The target is a putative metalloprotease from Pithoviruses, possibly a single domain of it.

Target sequence: MVISDCSTDVILPQKECGDDDCCDKPTKTQVIKVKNSGNCPVFVKPARGNNIHSDCDEDKIVLRCGENTELANCSTTWYVISGRD

Starting minibinder sequence: GLPPDRLTYDIEIDDDADGLVDIYVRLTDSEGVKAPRTFREPKGIDLSELLDRVEEEHEEARAELRRRYAN

Predicted complex (target, then binder):
């Protein structure tokens, strides 16, 4: 088994918090689906100051060939809607 | 009413370990699915930069359509 140097990080868009409670204001919600159709692992990570909400996972999502994840943000936090978490 | 800026991006990453990563980006807005963009980038994909480019081209295409339909 070879651990390849071919992995790629995919950094989610930078989100900024507004003046007040970002979740109570019409903050632009972005829905992003990332699919790995290659053979190298893809690491989906938040931008600095952002995070991915997870019950059990690190601050990244690992996608192998054929896997996908769909995320939507609320302010500076990304939530997994479907797919790999 | 017009939903406030809800855009969806379908991004496909194809890394064959040849030094560059193929990236396919499809934007969907309130009017439908737009033509996909293809990028070929080094590792370390920053979606802020990439999607800003896609959005800029999208706005130019919409402005063109508005001009045509105004006639």
């Amino acid at each position: 088994m070879v651990i390849s140097d071919c992995s790629t990080d995919v950094i989610l868009p930078q989100k900024e918090c507004g003046d007040d409670d970002c979740c109570d204001k019409p903050t632009k919600t972005q829905v992003i689906k990332v699919k790995n159709s290659g053979n190298c692992p893809v690491f989906v990570k938040p931008a600095r100051g952002n995070n991915i909400h997870s019950d059990c996972d690190e601050d990244k999502i690992v996608l192998r060939c054929g896997e996908n994840t769909e995320l939507a943000n609320c302010s500076t936090t990304w939530y997994v809607i479907s797919g790999r978490d | 009413g017009l939903p406030p800026d809800r855009l969806t991006y379908d991004i496909e990453i194809d890394d064959d370990a040849d030094g560059l990563v193929d990236i396919y980006v499809r934007l969907t807005d309130s009017e439908g699915v737009k033509a996909p963009r293809t990028f070929r980038e080094p590792k370390g994909i920053d979606l802020s930069e990439l999607l800003d480019r896609v959005e800029e081209e999208h706005e130019e295409a919409r402005a063109e359509l508005r001009r045509r339909y105004a006639n």

Every structure and binding outcome described here was computed, with nothing measured at the bench.

## Design 1: I45->V

Binder loop residue I45 lay against target V10, its backbone hydrogen-bonded to target D9 and I11. Shortening it to valine left computed binding about the same, so the starting design remained the running best. Valine, also β-branched and nonpolar, kept those contacts, although binder I13 lost a hydrogen bond to target S37.

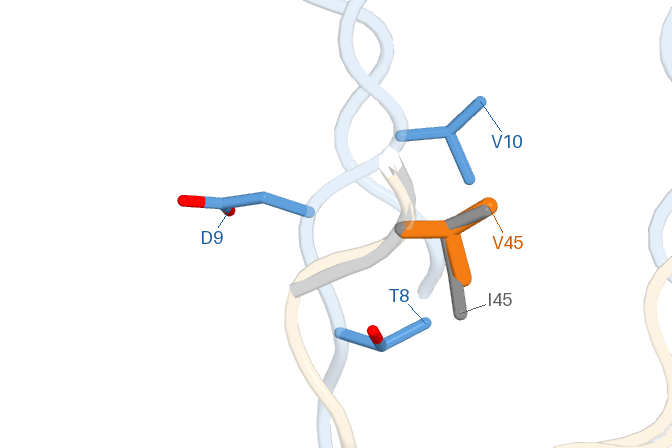
I45->V beside target T8, D9 and V10, with the old side chain gray, the new one orange and target residues blue. Here and below, any dashes link polar atoms that lie close in one sampled model; a bond that most other predictions lack is treated as absent in the text.

## Design 2: G44->R/S48->A

Binder G44 only grazed target T8 and D9, while S48, in the first helix, hydrogen-bonded to the backbone of target Q14. The pair scored level with the running best and was not kept. R44 formed a salt bridge with target D9 and touched target I11, and A48 traded the hydrogen bond for contact with target P13. Gains and losses may have cancelled.

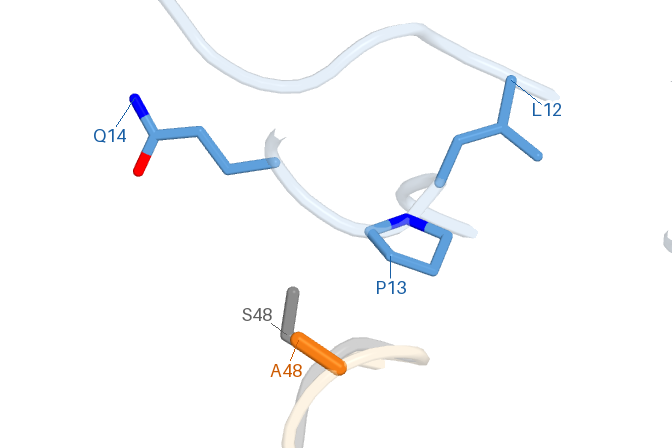
S48->A near target L12, P13 and Q14.

## Design 3: I11->V

In the binder's first strand, I11 paired with the backbone of target K33 and K35. The calculation was indifferent to valine, and isoleucine stayed. The pairing survived, as one would expect for another residue well suited to a β-strand.

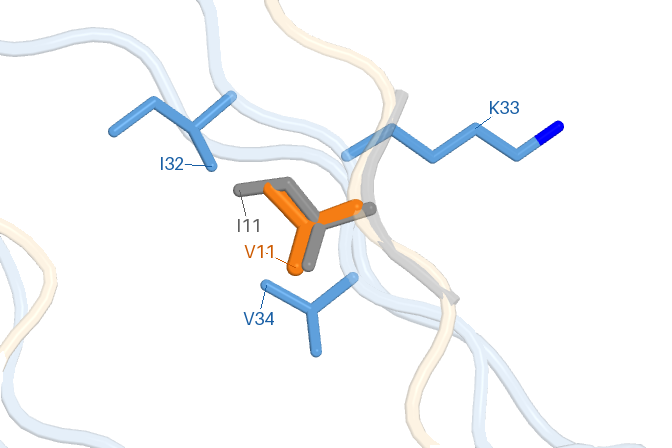
Binder I11->V alongside target I32, K33 and V34.

## Design 4: K43->R/L51->F

Binder loop residue K43 rested on target S7, and helix residue L51 scarcely reached target P13, Q30 and I32. Predicted binding hardly moved, and neither substitution was retained. R43 hydrogen-bonded to the backbone of target S7 and touched target T8, while F51 settled against P13, Q30 and I32. These contacts did not explain the absence of a gain.

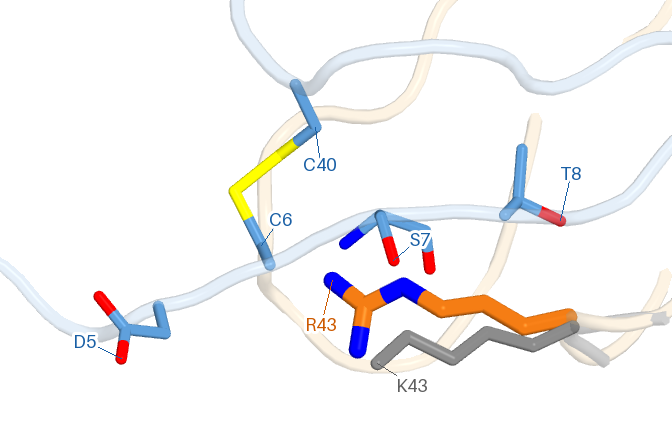
K43->R with target D5, C6, S7, T8 and C40.

## Design 5: D46->R

D46, in the binder loop, made only glancing contact with target I11. Reversing its charge produced a tie by the score, leaving the running best unchanged. Arginine was just as peripheral, which suggests that charge mattered little here.

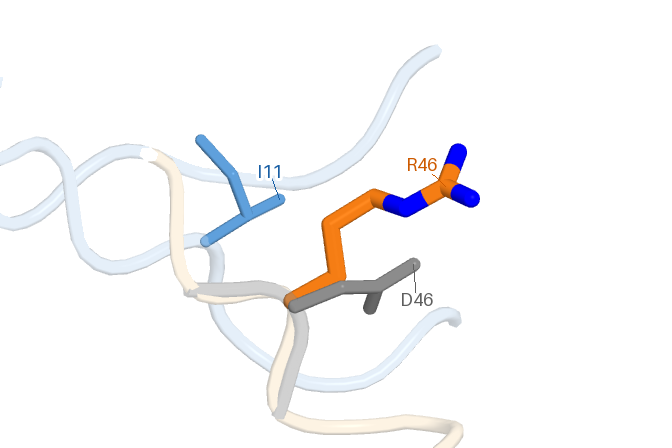
D46->R next to target I11.

## Design 6: L2->P

L2, near the binder's N-terminus, had no lasting contact with the target. Proline was neither favored nor disfavored by the calculation and was dropped. It too stayed clear of the target, and the loss of contact between binder A17 and target C6 carried no evident cost.

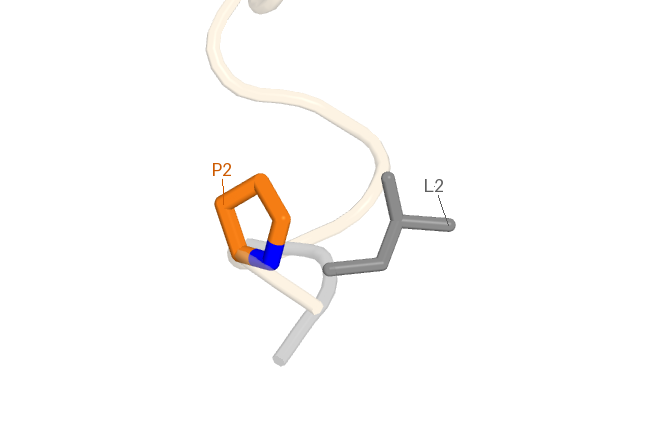
L2->P, with no target residue near enough to draw.

## Design 7: L47->K

Binder helix residue L47 nestled among target V10, I11, L12 and P13 and shared a backbone hydrogen bond with that I11. Lysine was predicted to diminish binding drastically and was discarded. The complex could not be modelled reliably, so there were no new contacts to read. The likely cause was a charge forced into a nonpolar patch.

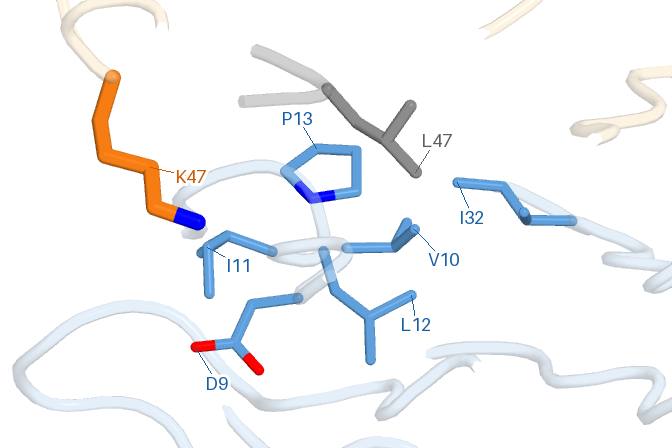
L47->K laid onto the earlier pose, among target V10, I11, L12, P13 and I32.

## Design 8: I45->Q

This substitution put a polar side chain where binder I45 met target V10. It scored below the running best and was set aside. Q45 preserved the backbone bonds to target D9 and I11 but lost the V10 contact, suggesting that nonpolar packing contributed beyond the backbone pairing.

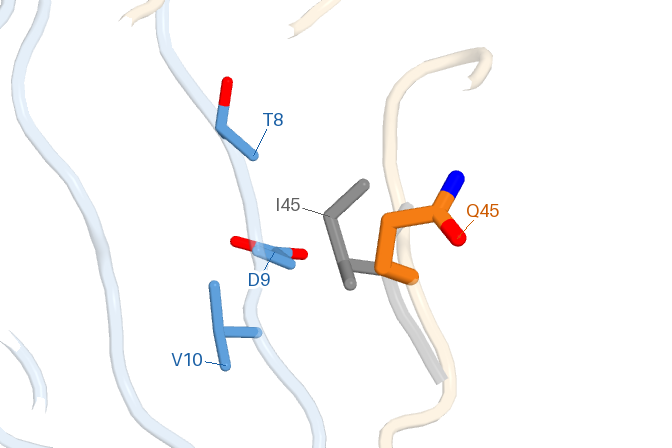
I45->Q beside target T8, D9 and V10.

## Design 9: D5->Y/E12->H

In the binder's first strand, D5 merely brushed target K28 and T29, while E12 touched and hydrogen-bonded to target S37. Computed binding went up, and the pair became the running best. Y5 lay against target K28 and paired with the backbone of T29. H12 now contacted target K35, and binder D14 met target S37, although binder I13 lost a hydrogen bond there. Aromatic rings can pack along the aliphatic stems of lysines, and the longer strand pairing plausibly helped too, but neither substitution was tested alone.

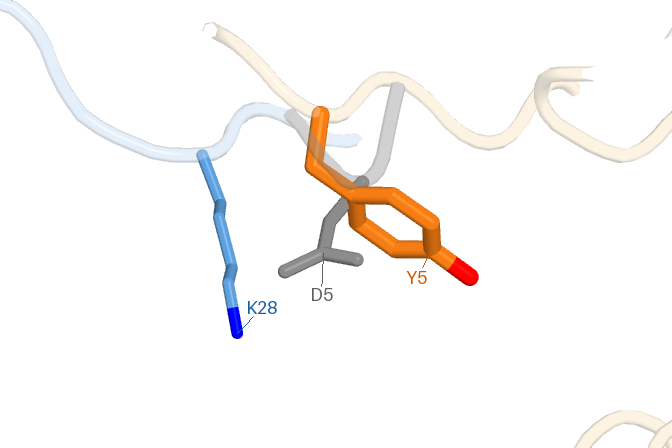
Binder D5->Y next to target K28.

## Design 10: I11->E/G44->N

Binder I11 was backbone-paired with target K33 and K35, and G44 skirted target T8 and D9. The design was far inferior by the score and was abandoned. The binder shifted, leaving E11 without that pairing and only just reaching target S37, while N44 made little contact. Binder Y5 lost its hold on target K28 and T29, and I13 left target V10. Since valine had been tolerated at binder position 11, a charge in this strand is a reasonable suspect, though N44 may share the blame.

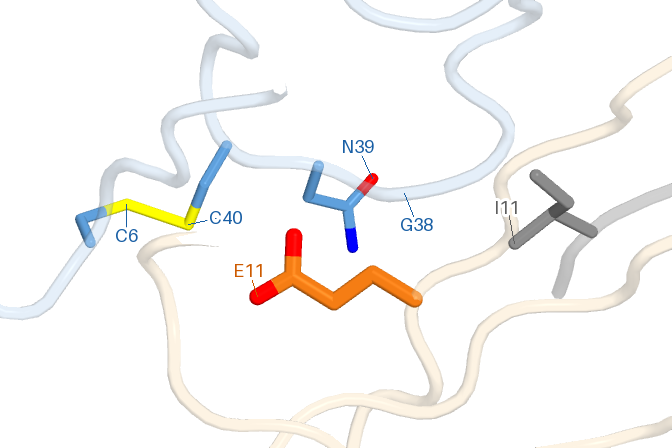
Binder I11->E, with the old binder laid onto the new pose, near target C6, G38, N39 and C40.

## Design 11: I45->V

Binder I45, still against target V10, was shortened again, now with Y5 and H12 present. This time valine was disfavored by the calculation, and isoleucine remained. V45 kept the V10 contact and the backbone bonds, so the contacts did not account for the difference from design 1. A substitution that is neutral in one background need not be so in another.

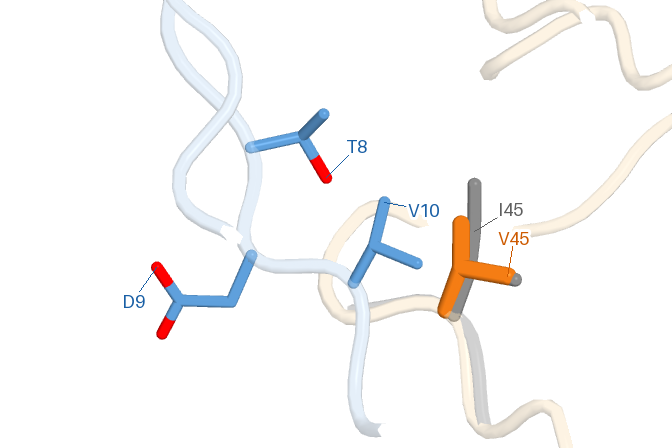
I45->V with target T8, D9 and V10.

## Design 12: I13->W

Binder strand residue I13 sat against target V10 and V42, with backbone bonds to target K35, S37 and G38. With tryptophan, computed binding went down sharply, and the running best stood. W13 kept these contacts and added target T8, but binder Y5 and H12 lost theirs. Accommodating the bulky ring may have disturbed the rest of the strand.

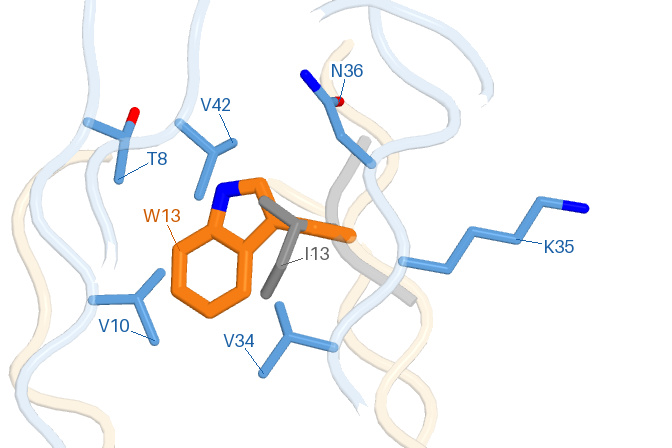
I13->W among target T8, V10, V34 and V42.

## Design 13: R6->Y/D46->R

Binder strand residue R6 lightly touched target T29, as loop residue D46 did target I11. The combination scored below the running best and was not adopted. Both new side chains made fuller contact with those partners, but binder Y5 came away from target K28 and T29. That loss may explain the decline. D46->R alone had been neutral in the starting design, which points tentatively to Y6.

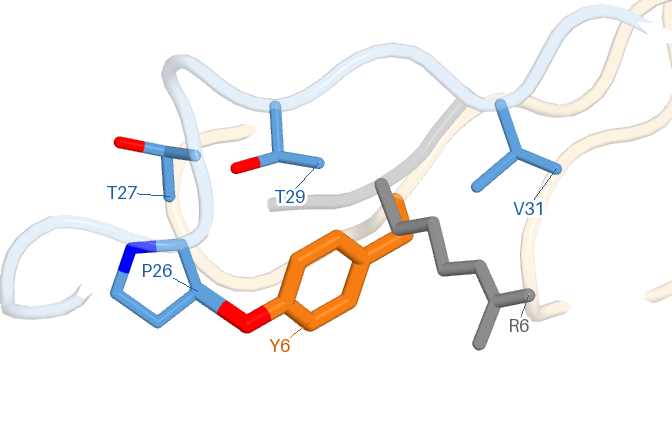
R6->Y near target P26, T27, T29 and V31.

## Design 14: I13->V/S48->A

Binder I13 bridged target V10 and V42, and S48 hydrogen-bonded to the backbone of target Q14. Trimming both was strongly disfavored by the calculation, and neither change was kept. V13 reached V42 but no longer V10, A48 exchanged its hydrogen bond for contact with target P13, and binder Y5 lost its pairing with target T29. S48->A had appeared in a neutral pair in design 2, so underpacking at position 13 seems the likelier cause.

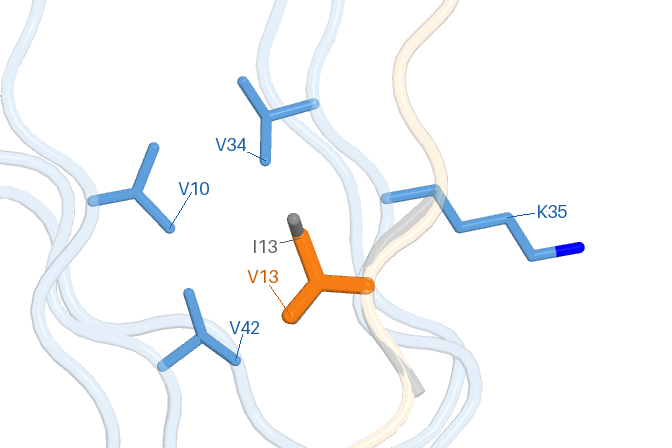
I13->V among target V10, V34, K35 and V42.

## Design 15: Y5->S/H12->Q

Binder Y5 and H12 leaned on target K28 and K35 respectively, with Y5 also paired to target T29. Replacing both was predicted to diminish binding, so they stayed. S5 made no persistent contact, while Q12 hydrogen-bonded to target S37, much as the original glutamate had. This supported the reading of design 9, again without separating the two positions.

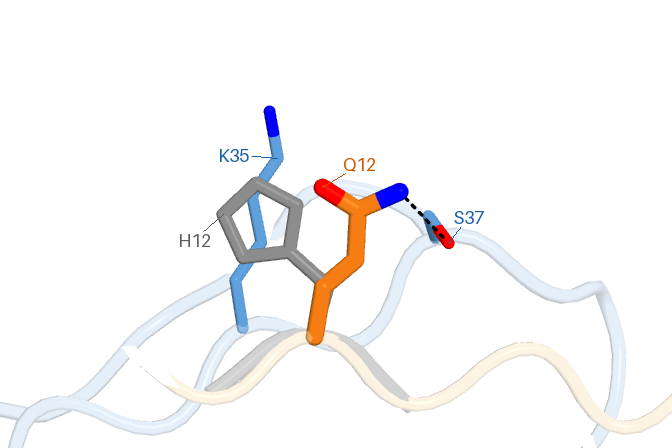
H12->Q beside target K35 and S37.

## Design 16: K43->Y

In the running best, binder K43 hydrogen-bonded to the backbone of target S7. Tyrosine scored far below it and was rejected. Y43 hardly reached S7, and new contacts from binder I11 and D15 did not compensate. Arginine had made the same hydrogen bond in design 4, so this spot may prefer a long, flexible, positively charged donor.

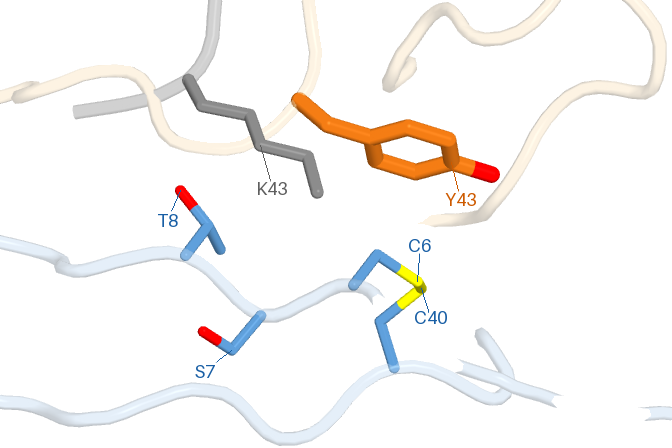
K43->Y near target C6, S7, T8 and C40.

## Design 17: E31->Y/I45->V

Binder loop residue E31 had no stable contact with the target, whereas I45 touched target V10. The pair was inferior by the score and was not carried forward. Y31 stayed off the interface and V45 retained the old contacts, leaving no visible explanation. Design 11 suggests that the valine alone could have been responsible.

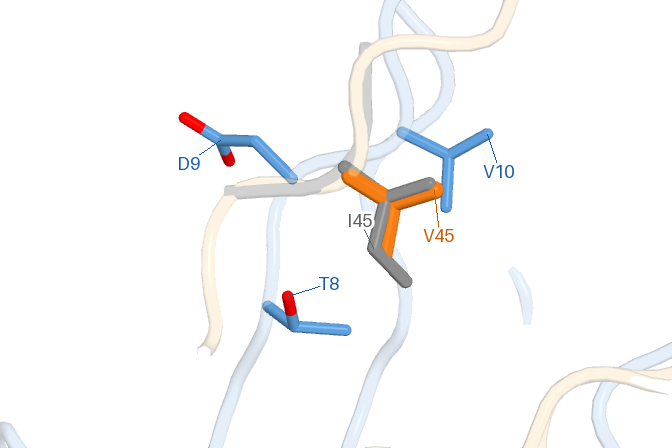
I45->V alongside target T8, D9 and V10.

## Design 18: L51->F

Binder helix residue L51 lay against target I32. Phenylalanine was predicted to boost binding and joined the running best. F51 spanned target P13 and I32, probably covering this nonpolar surface more fully. Binder T8 and I11 also gained contact with target K33 and V34 respectively, while binder D14 left target S37 and K43 lost its bond to target S7. The flat result in design 4 may have reflected the accompanying R43 or the earlier background.

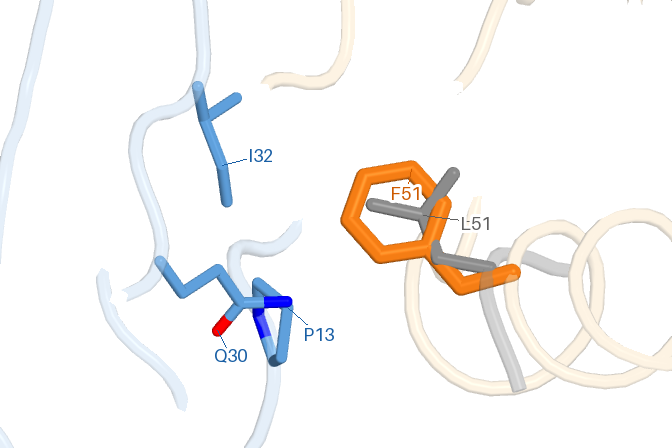
L51->F with target P13, Q30 and I32.

## The final design and what the target favors

Design 18 was the best overall, carrying D5->Y/E12->H/L51->F. It scored above the starting design, and its interface was predicted with confidence.

Final sequence: GLPPYRLTYDIHIDDDADGLVDIYVRLTDSEGVKAPRTFREPKGIDLSELFDRVEEEHEEARAELRRRYAN

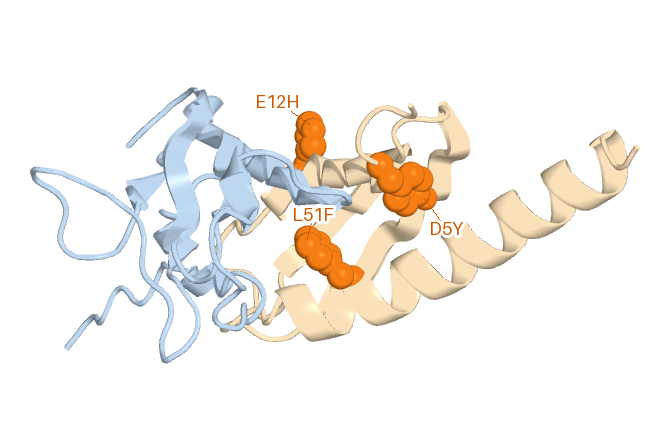
The final complex, with the target pale blue, the binder pale orange and the side chains from D5->Y/E12->H/L51->F as orange spheres.

The predictions favored a binder that paired its backbone with two stretches of the target: binder positions 5, 7, 9, 11 and 13 along target T27 to G38, and positions 45 and 47 along target D9 to I11. Nonpolar side chains of fitting size completed the interface, with binder I13, I45 and L47 converging on target V10, and F51 covering target P13 and I32. The calculation also favored binder Y5 and H12 as a pair, and was consistent with a need for a β-branched nonpolar residue at 11 and a flexible hydrogen-bond donor at 43, where the final lysine reached the backbone of target D5.

The predictions argued against lysine at binder position 47, glutamine at 45 (and valine, once Y5 and H12 were present), tryptophan at 13 and tyrosine at 43. Paired substitutions also cast doubt on glutamate at 11 and valine at 13. Extra contacts did not guarantee better computed binding, particularly when they came with a loss of strand pairing.